# Designing a minibinder for a DUF2288 protein

The target is a DUF2288 domain-containing protein from Pseudomonadota, possibly one domain of a longer chain.

Target sequence: MTDQQKVPLAQKLNLETAQISWKELEPYFAGGKLICVSSDLDMLIVAEQIVADNAPVMKGWMAEEKVGQVSDEQAMRWSADNTLLWAVVIKPWILVQERSTY

The site spans helical, strand and loop residues near both ends of the target's sequence. The binder is a helical protein of 93 residues.

Starting binder: DDDDDDDILKLAFAIFGRNIRRFFKENGIDEEEVREILEQFEEIFNKVRKNGNAEDAEEKFYEELENFFEELGIDEDEYSELFYIFINFIRKQ

Structure prediction before any mutation:
Amino acid sequence: MTDQQKVPLAQKLNLETAQISWKELEPYFAGGKLICVSSDLDMLIVAEQIVADNAPVMKGWMAEEKVGQVSDEQAMRWSADNTLLWAVVIKPWILVQERSTY
Amino acid sequence: DDDDDDDILKLAFAIFGRNIRRFFKENGIDEEEVREILEQFEEIFNKVRKNGNAEDAEEKFYEELENFFEELGIDEDEYSELFYIFINFIRKQ
Repeated sequence: MTDQQKVPLAQKLNLETAQISWKELEPYFAGGKLICVSSDLDMLIVAEQIVADNAPVMKGWMAEEKVGQVSDEQAMRWSADNTLLWAVVIKPWILVQERSTY
Repeated sequence: DDDDDDDILKLAFAIFGRNIRRFFKENGIDEEEVREILEQFEEIFNKVRKNGNAEDAEEKFYEELENFFEELGIDEDEYSELFYIFINFIRKQ
């Protein structure tokens, strides 16, 4: 039995996001364009708030350290393994998120 | 600067294309056909990005998409939505 929700297939595929290797993302890190999103948040919801220019919500997430710039330590760790990250482009930013770790 | 915008837009299209390729592969579309569709997507994307006039290319793209998905038996609602998402993606860039 298929999903009862009337969501188009394209929306289910999240065509705006993909898994991208760190090697492919590294030039954008060097340009300061990467925003790291905590695994606790839905990256597309964060993207929607950026598009809506919702400063209070973004400030809250930044204060809780759920959204922020990618650190040099994080970048070195991802570079060592060529980590695959979820990525979405919200010009001029690229949001990245680690896959679930267990 | 145009060069900086061009780089990030190429990444945006690469993300879009990767998801489209996965969708087509999951529906059994041959890799050569997927490559041809993605070349047409990219051609439309570049025309809209540089000139802003892609009306003929959009209609041709919809026709190509329709032909591919009808051969696969994919519901019109799904492929017209995919076209709509692609066109909106182009226009946002």

Nothing here is measured in a lab: all structures and outcomes are computed predictions. Substitutions always refer to the binder. Each variant is compared with the working design, the best so far, which initially has no reliable placement on the target.

## The binder's first helix

What happens with D7I+A12W+I20M? The calculation disfavors it. All three enlarge or introduce hydrophobic side chains in helix 1, but neither design docks reliably, so contacts offer no explanation.

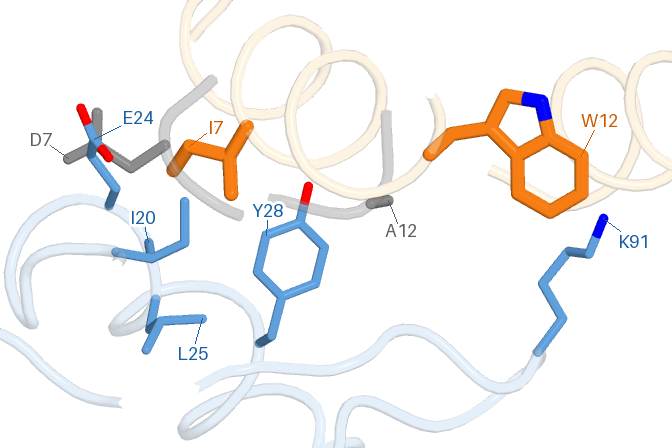
D7I and A12W near target Ile20, Tyr28 and Lys91, with old side chains gray, new ones orange and target residues blue. Throughout, dashed lines are the polar contacts of just the one model drawn; the discussion ignores those that don't recur across predictions.

What does I8L do alone? It is predicted to be harmless, with no clear gain. It only moves a side-chain branch, and the binder's position stays uncertain.

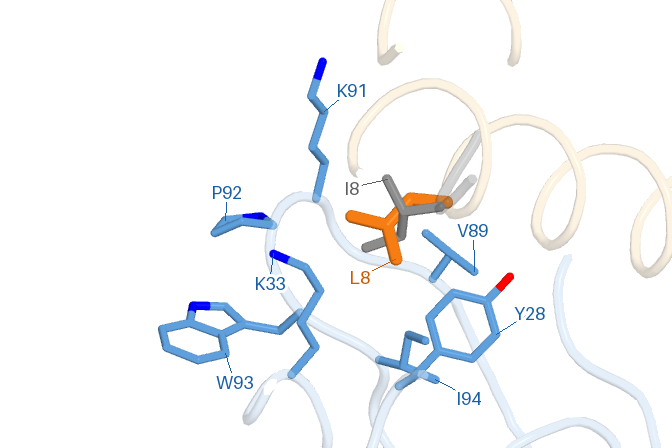
I8L with target Tyr28, Val89, Pro92 and Ile94.

How does A12M+F23I+E81Q fare? It is expected to reduce affinity. Without a dependable complex, neither the two helix 1 changes nor the charge removed from helix 4 can be blamed.

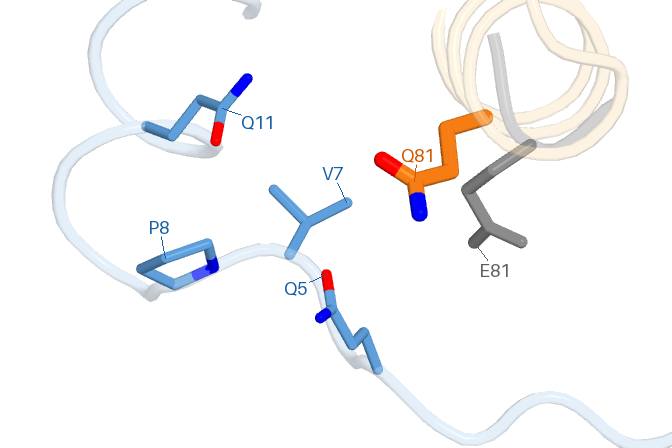
E81Q with target Gln5, Val7 and Gln11.

What about A12R alone? The substitution is predicted to be harmful. A long, positive side chain replaces a methyl group, but no trustworthy pose shows why this matters.

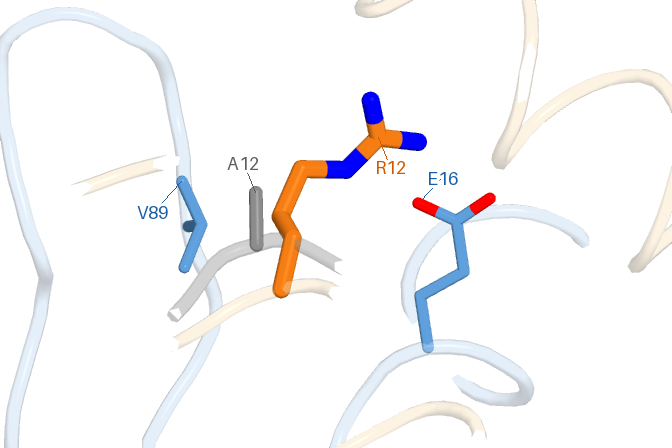
A12R with target Glu16 and Val89.

What follows from D4Q+N19F+F23L+I85W? The calculation disfavors this set. It brings aromatic bulk to binder positions 19 and 85, and docking remains unresolved.

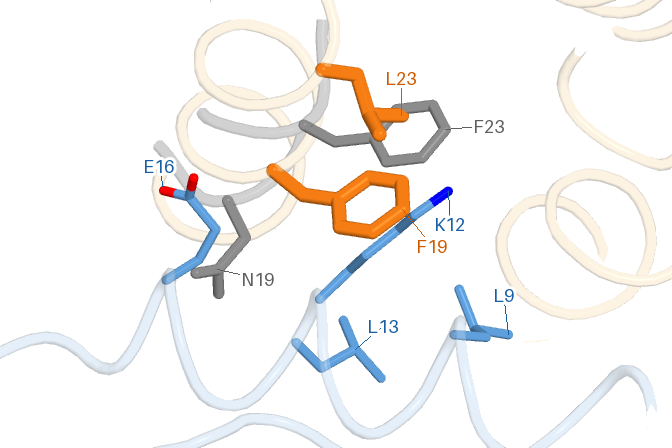
N19F and F23L near target Leu9, Lys12 and Leu13.

How does D7V+I15D compare? It is predicted to diminish binding. A negative charge effectively moves along helix 1 to a formerly hydrophobic position, with no reliable contacts to interpret.

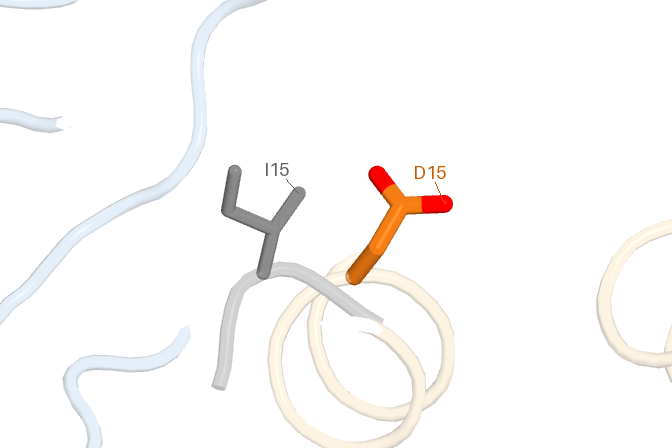
I15D, with no target residue near enough to draw.

And L11V+A12M+N19Q? This too is predicted to be harmful, for reasons the uncertain placement leaves open. The starting sequence remains the working design.

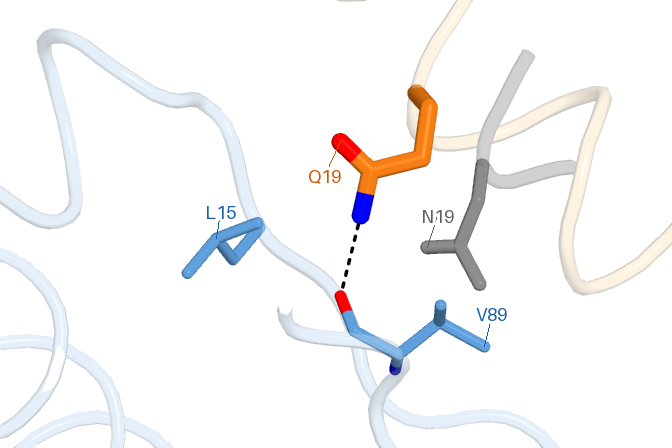
N19Q near target Leu15 and Val89.

## The middle of helix 1, with helix 4

What does I15L+F16L+E81P do? It is predicted to stabilize the complex and becomes the working design. The binder now docks convincingly, its Leu15 resting against target Ala18, Ile20, Ala87 and Val88. Binder Leu16 grazes target Leu15, while Pro81 makes no lasting contact. Leucine's fit to that hydrophobic patch is a plausible cause, though no substitution is isolated.

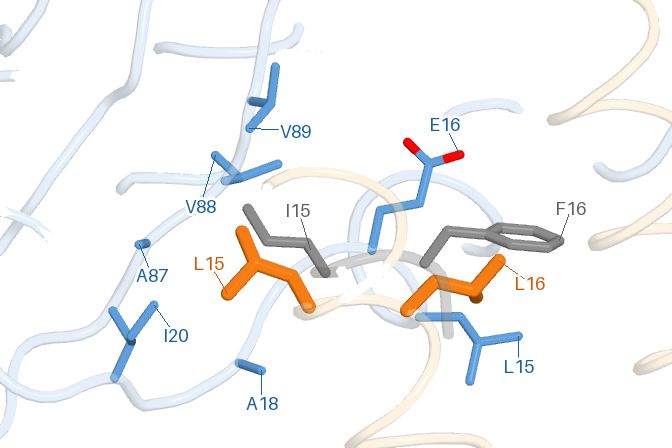
I15L and F16L with target Leu15, Ala18, Ile20 and Ala87.

What is the effect of R18K+N88D? The pair is expected to enhance affinity and is kept. Binder Lys18 retains contact with target Ala18 but loses arginine's packing against Ile20, hydrogen bond to the Gln19 backbone and salt bridge to Glu24. Binder position 88, which only brushed target Val7, now forms a salt bridge with target Lys12, perhaps outweighing those losses.

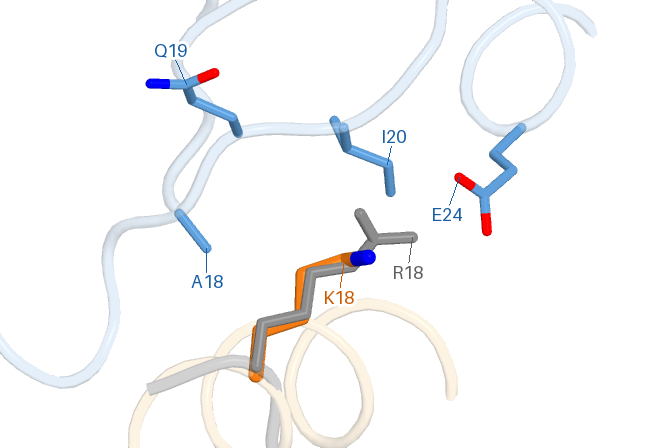
R18K with target Ala18, Gln19, Ile20 and Glu24.

How does L15A+N19E+Y84H+Q93L fare? It is predicted to diminish binding sharply, and reliable docking is lost. Alanine probably cannot fill the patch that binder Leu15 covered. Binder Asn19 also hydrogen-bonded to the backbone of target Leu15 and Thr17, and glutamate lacks its amide donor. Binder positions 84 and 93 had little or no contact, making them weaker suspects.

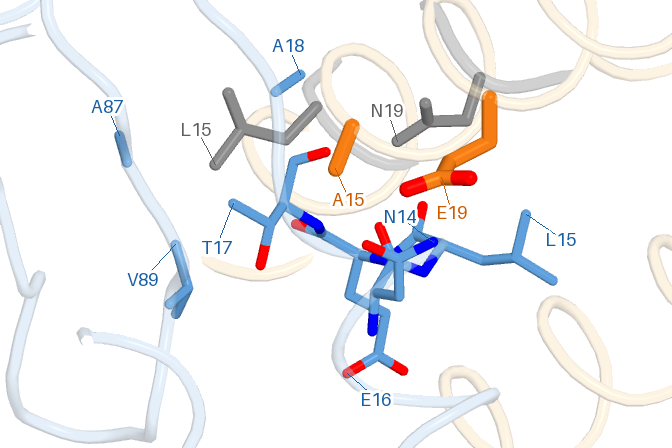
L15A and N19E near target Leu15, Thr17, Ala18 and Ala87.

## Helix 4 and the target's Lys12–Glu16 stretch

What does F89I do alone? The calculation favors it, and it is carried forward. Both side chains only skim target Glu16, but elsewhere binder Lys18, Pro81 and Leu82 gain contacts with target Gln19, Val7 and Leu15, respectively. Removing the ring may let the helices settle closer.

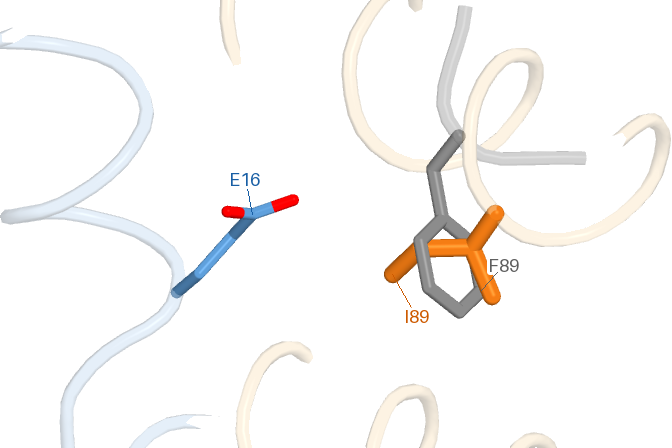
F89I with target Glu16.

What comes of D4E+A14K+I85V? It is predicted to boost binding and becomes the working design. Where alanine made no steady contact, binder Lys14 forms a salt bridge with target Glu24, a likely contributor. Binder Val85 keeps isoleucine's contacts with target Lys12, Leu15 and Glu16, while position 4 loses a faint touch on target Lys33.

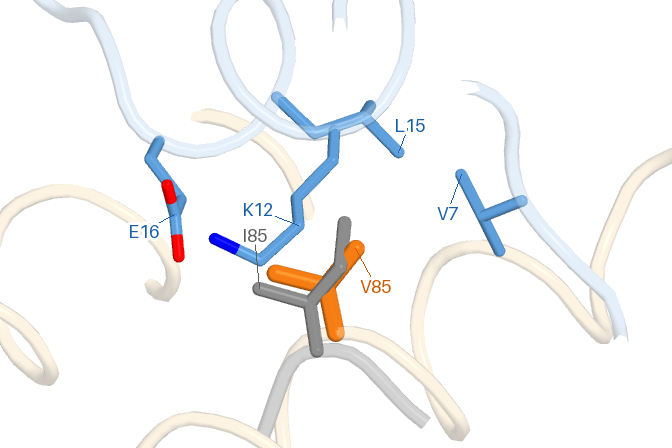
I85V with target Val7, Lys12, Leu15 and Glu16.

How does K18I+V85T+I89F compare? It is predicted to destabilize the complex. Binder Ile18 reaches target Ala18 but, unlike lysine, misses Gln19 and Ile20. Binder Thr85 keeps valine's neighbors while adding a polar hydroxyl. With Phe89 back, binder Leu82 loses target Leu15, reversing a gain seen with F89I. Any of the three may contribute.

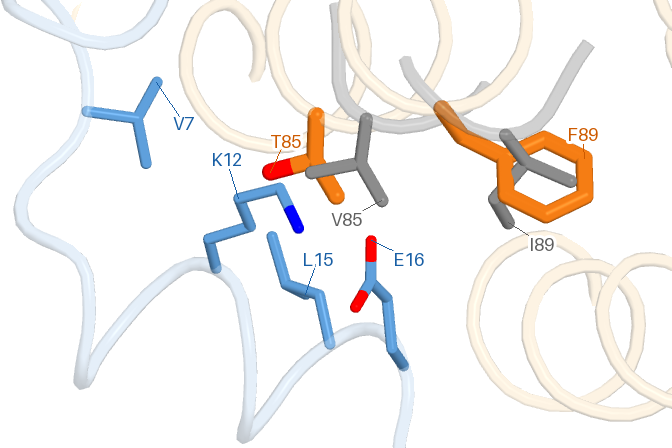
V85T and I89F with target Lys12, Leu15 and Glu16.

## Helix 1 and the target's strands

What happens with I8L+A12R+L15K+D88S? The calculation strongly disfavors it, and no dependable pose survives. Binder Ile8 and Ala12 had both touched target Val89. The likelier problems are placing charged lysine on the hydrophobic patch under binder Leu15 and removing Asp88's salt bridge to target Lys12.

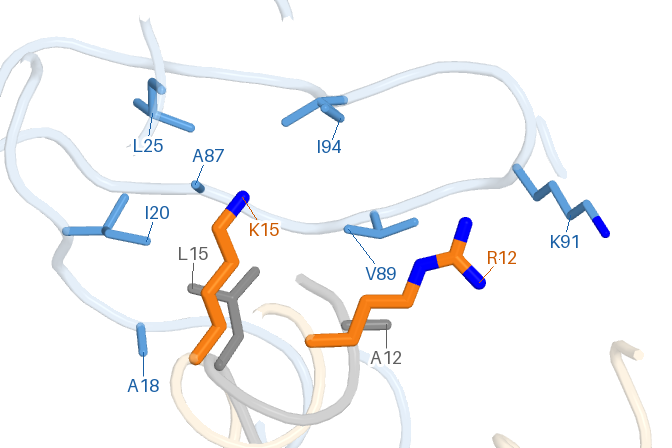
L15K and A12R near target Ala18, Ile20, Ala87 and Val89.

What about D2E+D7E+I8L+A12R? This set is predicted to be helpful and is adopted. Binder Leu8 adds target Tyr28 to isoleucine's contacts with Val89, Lys91, Pro92 and Ile94. Binder Arg12 still touches target Val89 and gains a salt bridge to Glu16, despite the nearby positive Lys12. Binder Glu7 preserves a backbone hydrogen bond to target Tyr28, Glu2 makes no steady contact, and binder Leu15 loses target Val88.

Neither I8L nor A12R helped the starting design, so their value may depend on an established pose. Their presence here also points to L15K or D88S as the previous variant's problem.

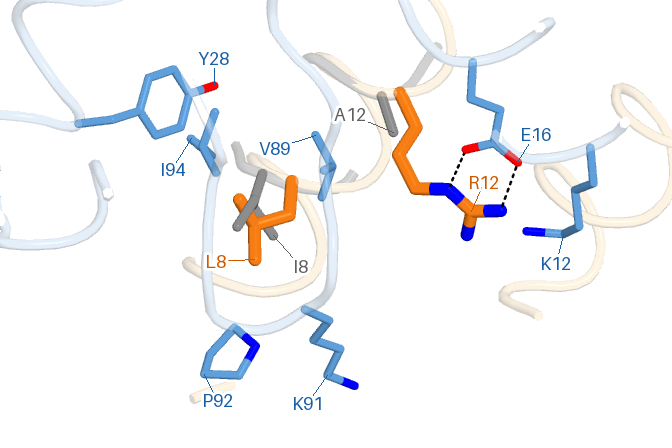
I8L and A12R with target Glu16, Tyr28, Val89 and Ile94.

## The margins of the interface

What does N53D+L82Y+I87V do? It is expected to reduce affinity. Binder loop position 53 has no steady contact either way, Tyr82 touches target Leu15 as leucine did, and Val87 loses a slight contact with target Asp3. Elsewhere, binder Leu8 loses target Lys91 while other contacts form, so the contacts give no clear explanation.

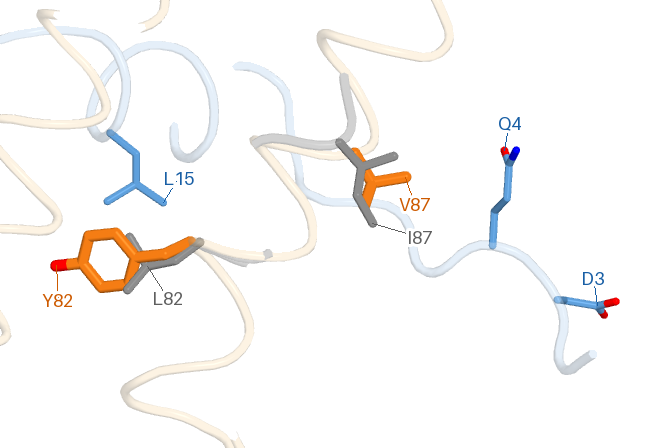
L82Y and I87V with target Asp3, Gln4 and Leu15.

How does R49L+K50E+I87V fare? It is predicted to be harmless but no real improvement, and is not kept. The two helix 2 positions make no lasting target contact, and binder Val87 again loses target Asp3. A few contacts appear elsewhere without clear benefit. This suggests that L82Y or N53D, rather than I87V, caused the preceding decline.

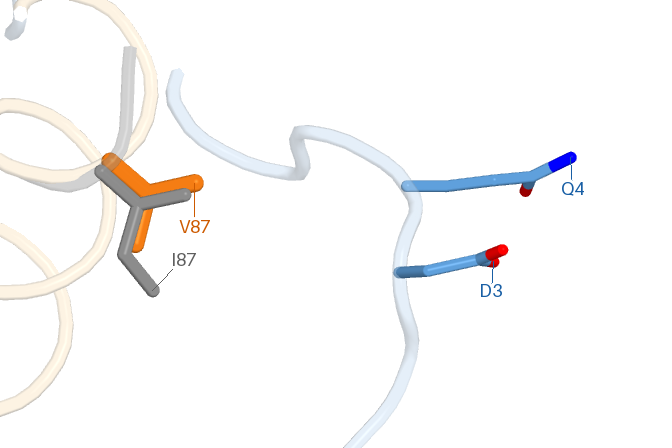
I87V with target Asp3 and Gln4.

What is the effect of E4Y+R12H+I89V? It is predicted to destabilize the complex severely. Binder Glu4, by now salt-bridged to target Lys33, gives way to a tyrosine that touches Lys33 and Pro92 and hydrogen-bonds to the Pro92 backbone. Binder His12 trades the salt bridge with target Glu16 for a hydrogen bond, and Val89 only grazes Glu16, where isoleucine now packed. Binder Leu8 and Pro81 lose target Tyr28 and Gln11, respectively. Despite some gains elsewhere, losing two charge pairs plausibly drives the drop.

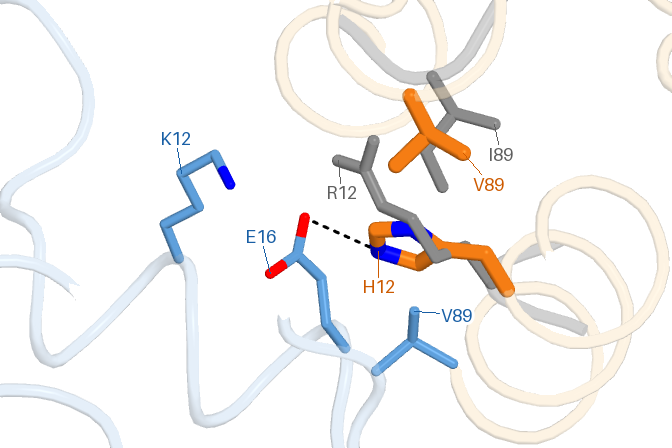
R12H and I89V with target Lys12, Glu16 and Val89.

## What this target wants

The best design is the one produced by D2E+D7E+I8L+A12R, which also carries I15L+F16L+E81P, R18K+N88D, F89I and D4E+A14K+I85V. The calculation favors it far above the start and places it confidently.

Final binder: DEDEDDELLKLRFKLLGKNIRRFFKENGIDEEEVREILEQFEEIFNKVRKNGNAEDAEEKFYEELENFFEELGIDEDEYSPLFYVFIDIIRKQ

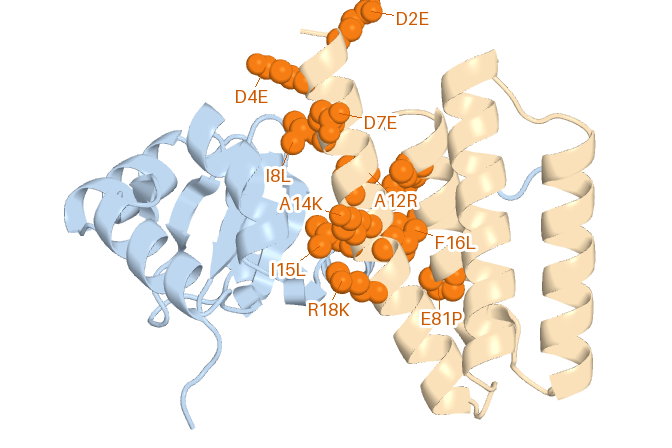
The final complex, with the target pale blue, the binder pale orange and side chains that differ from the start as orange spheres.

The predictions favor an aliphatic face on helix 1: binder Leu8 and Leu11 against target Tyr28, Val89 and Ile94, and binder Leu15 against target Ala18, Ile20 and Ala87. Around it, they favor complementary charges, with binder Glu4, Asp5, Arg12 and Lys14 meeting target Lys33, Lys91, Glu16 and Glu24, respectively. Binder Lys18 lies along the target's Ala18–Ile20 strand, and Asn19 supplies an amide for backbone hydrogen bonds.

On helix 4, they favor modest aliphatic side chains at binder positions 82, 85 and 89, against the target's Lys12–Glu16 stretch. Binder Asp88 sits beside target Lys12, though their salt bridge comes and goes.

The predictions argue against a small or charged residue at binder position 15, replacing Asn19, removing the charges at 4 and 12 together, and aromatic rings at 89 and perhaps 82. Apart from the preference at 89, these lessons rest on combined substitutions and remain inferences.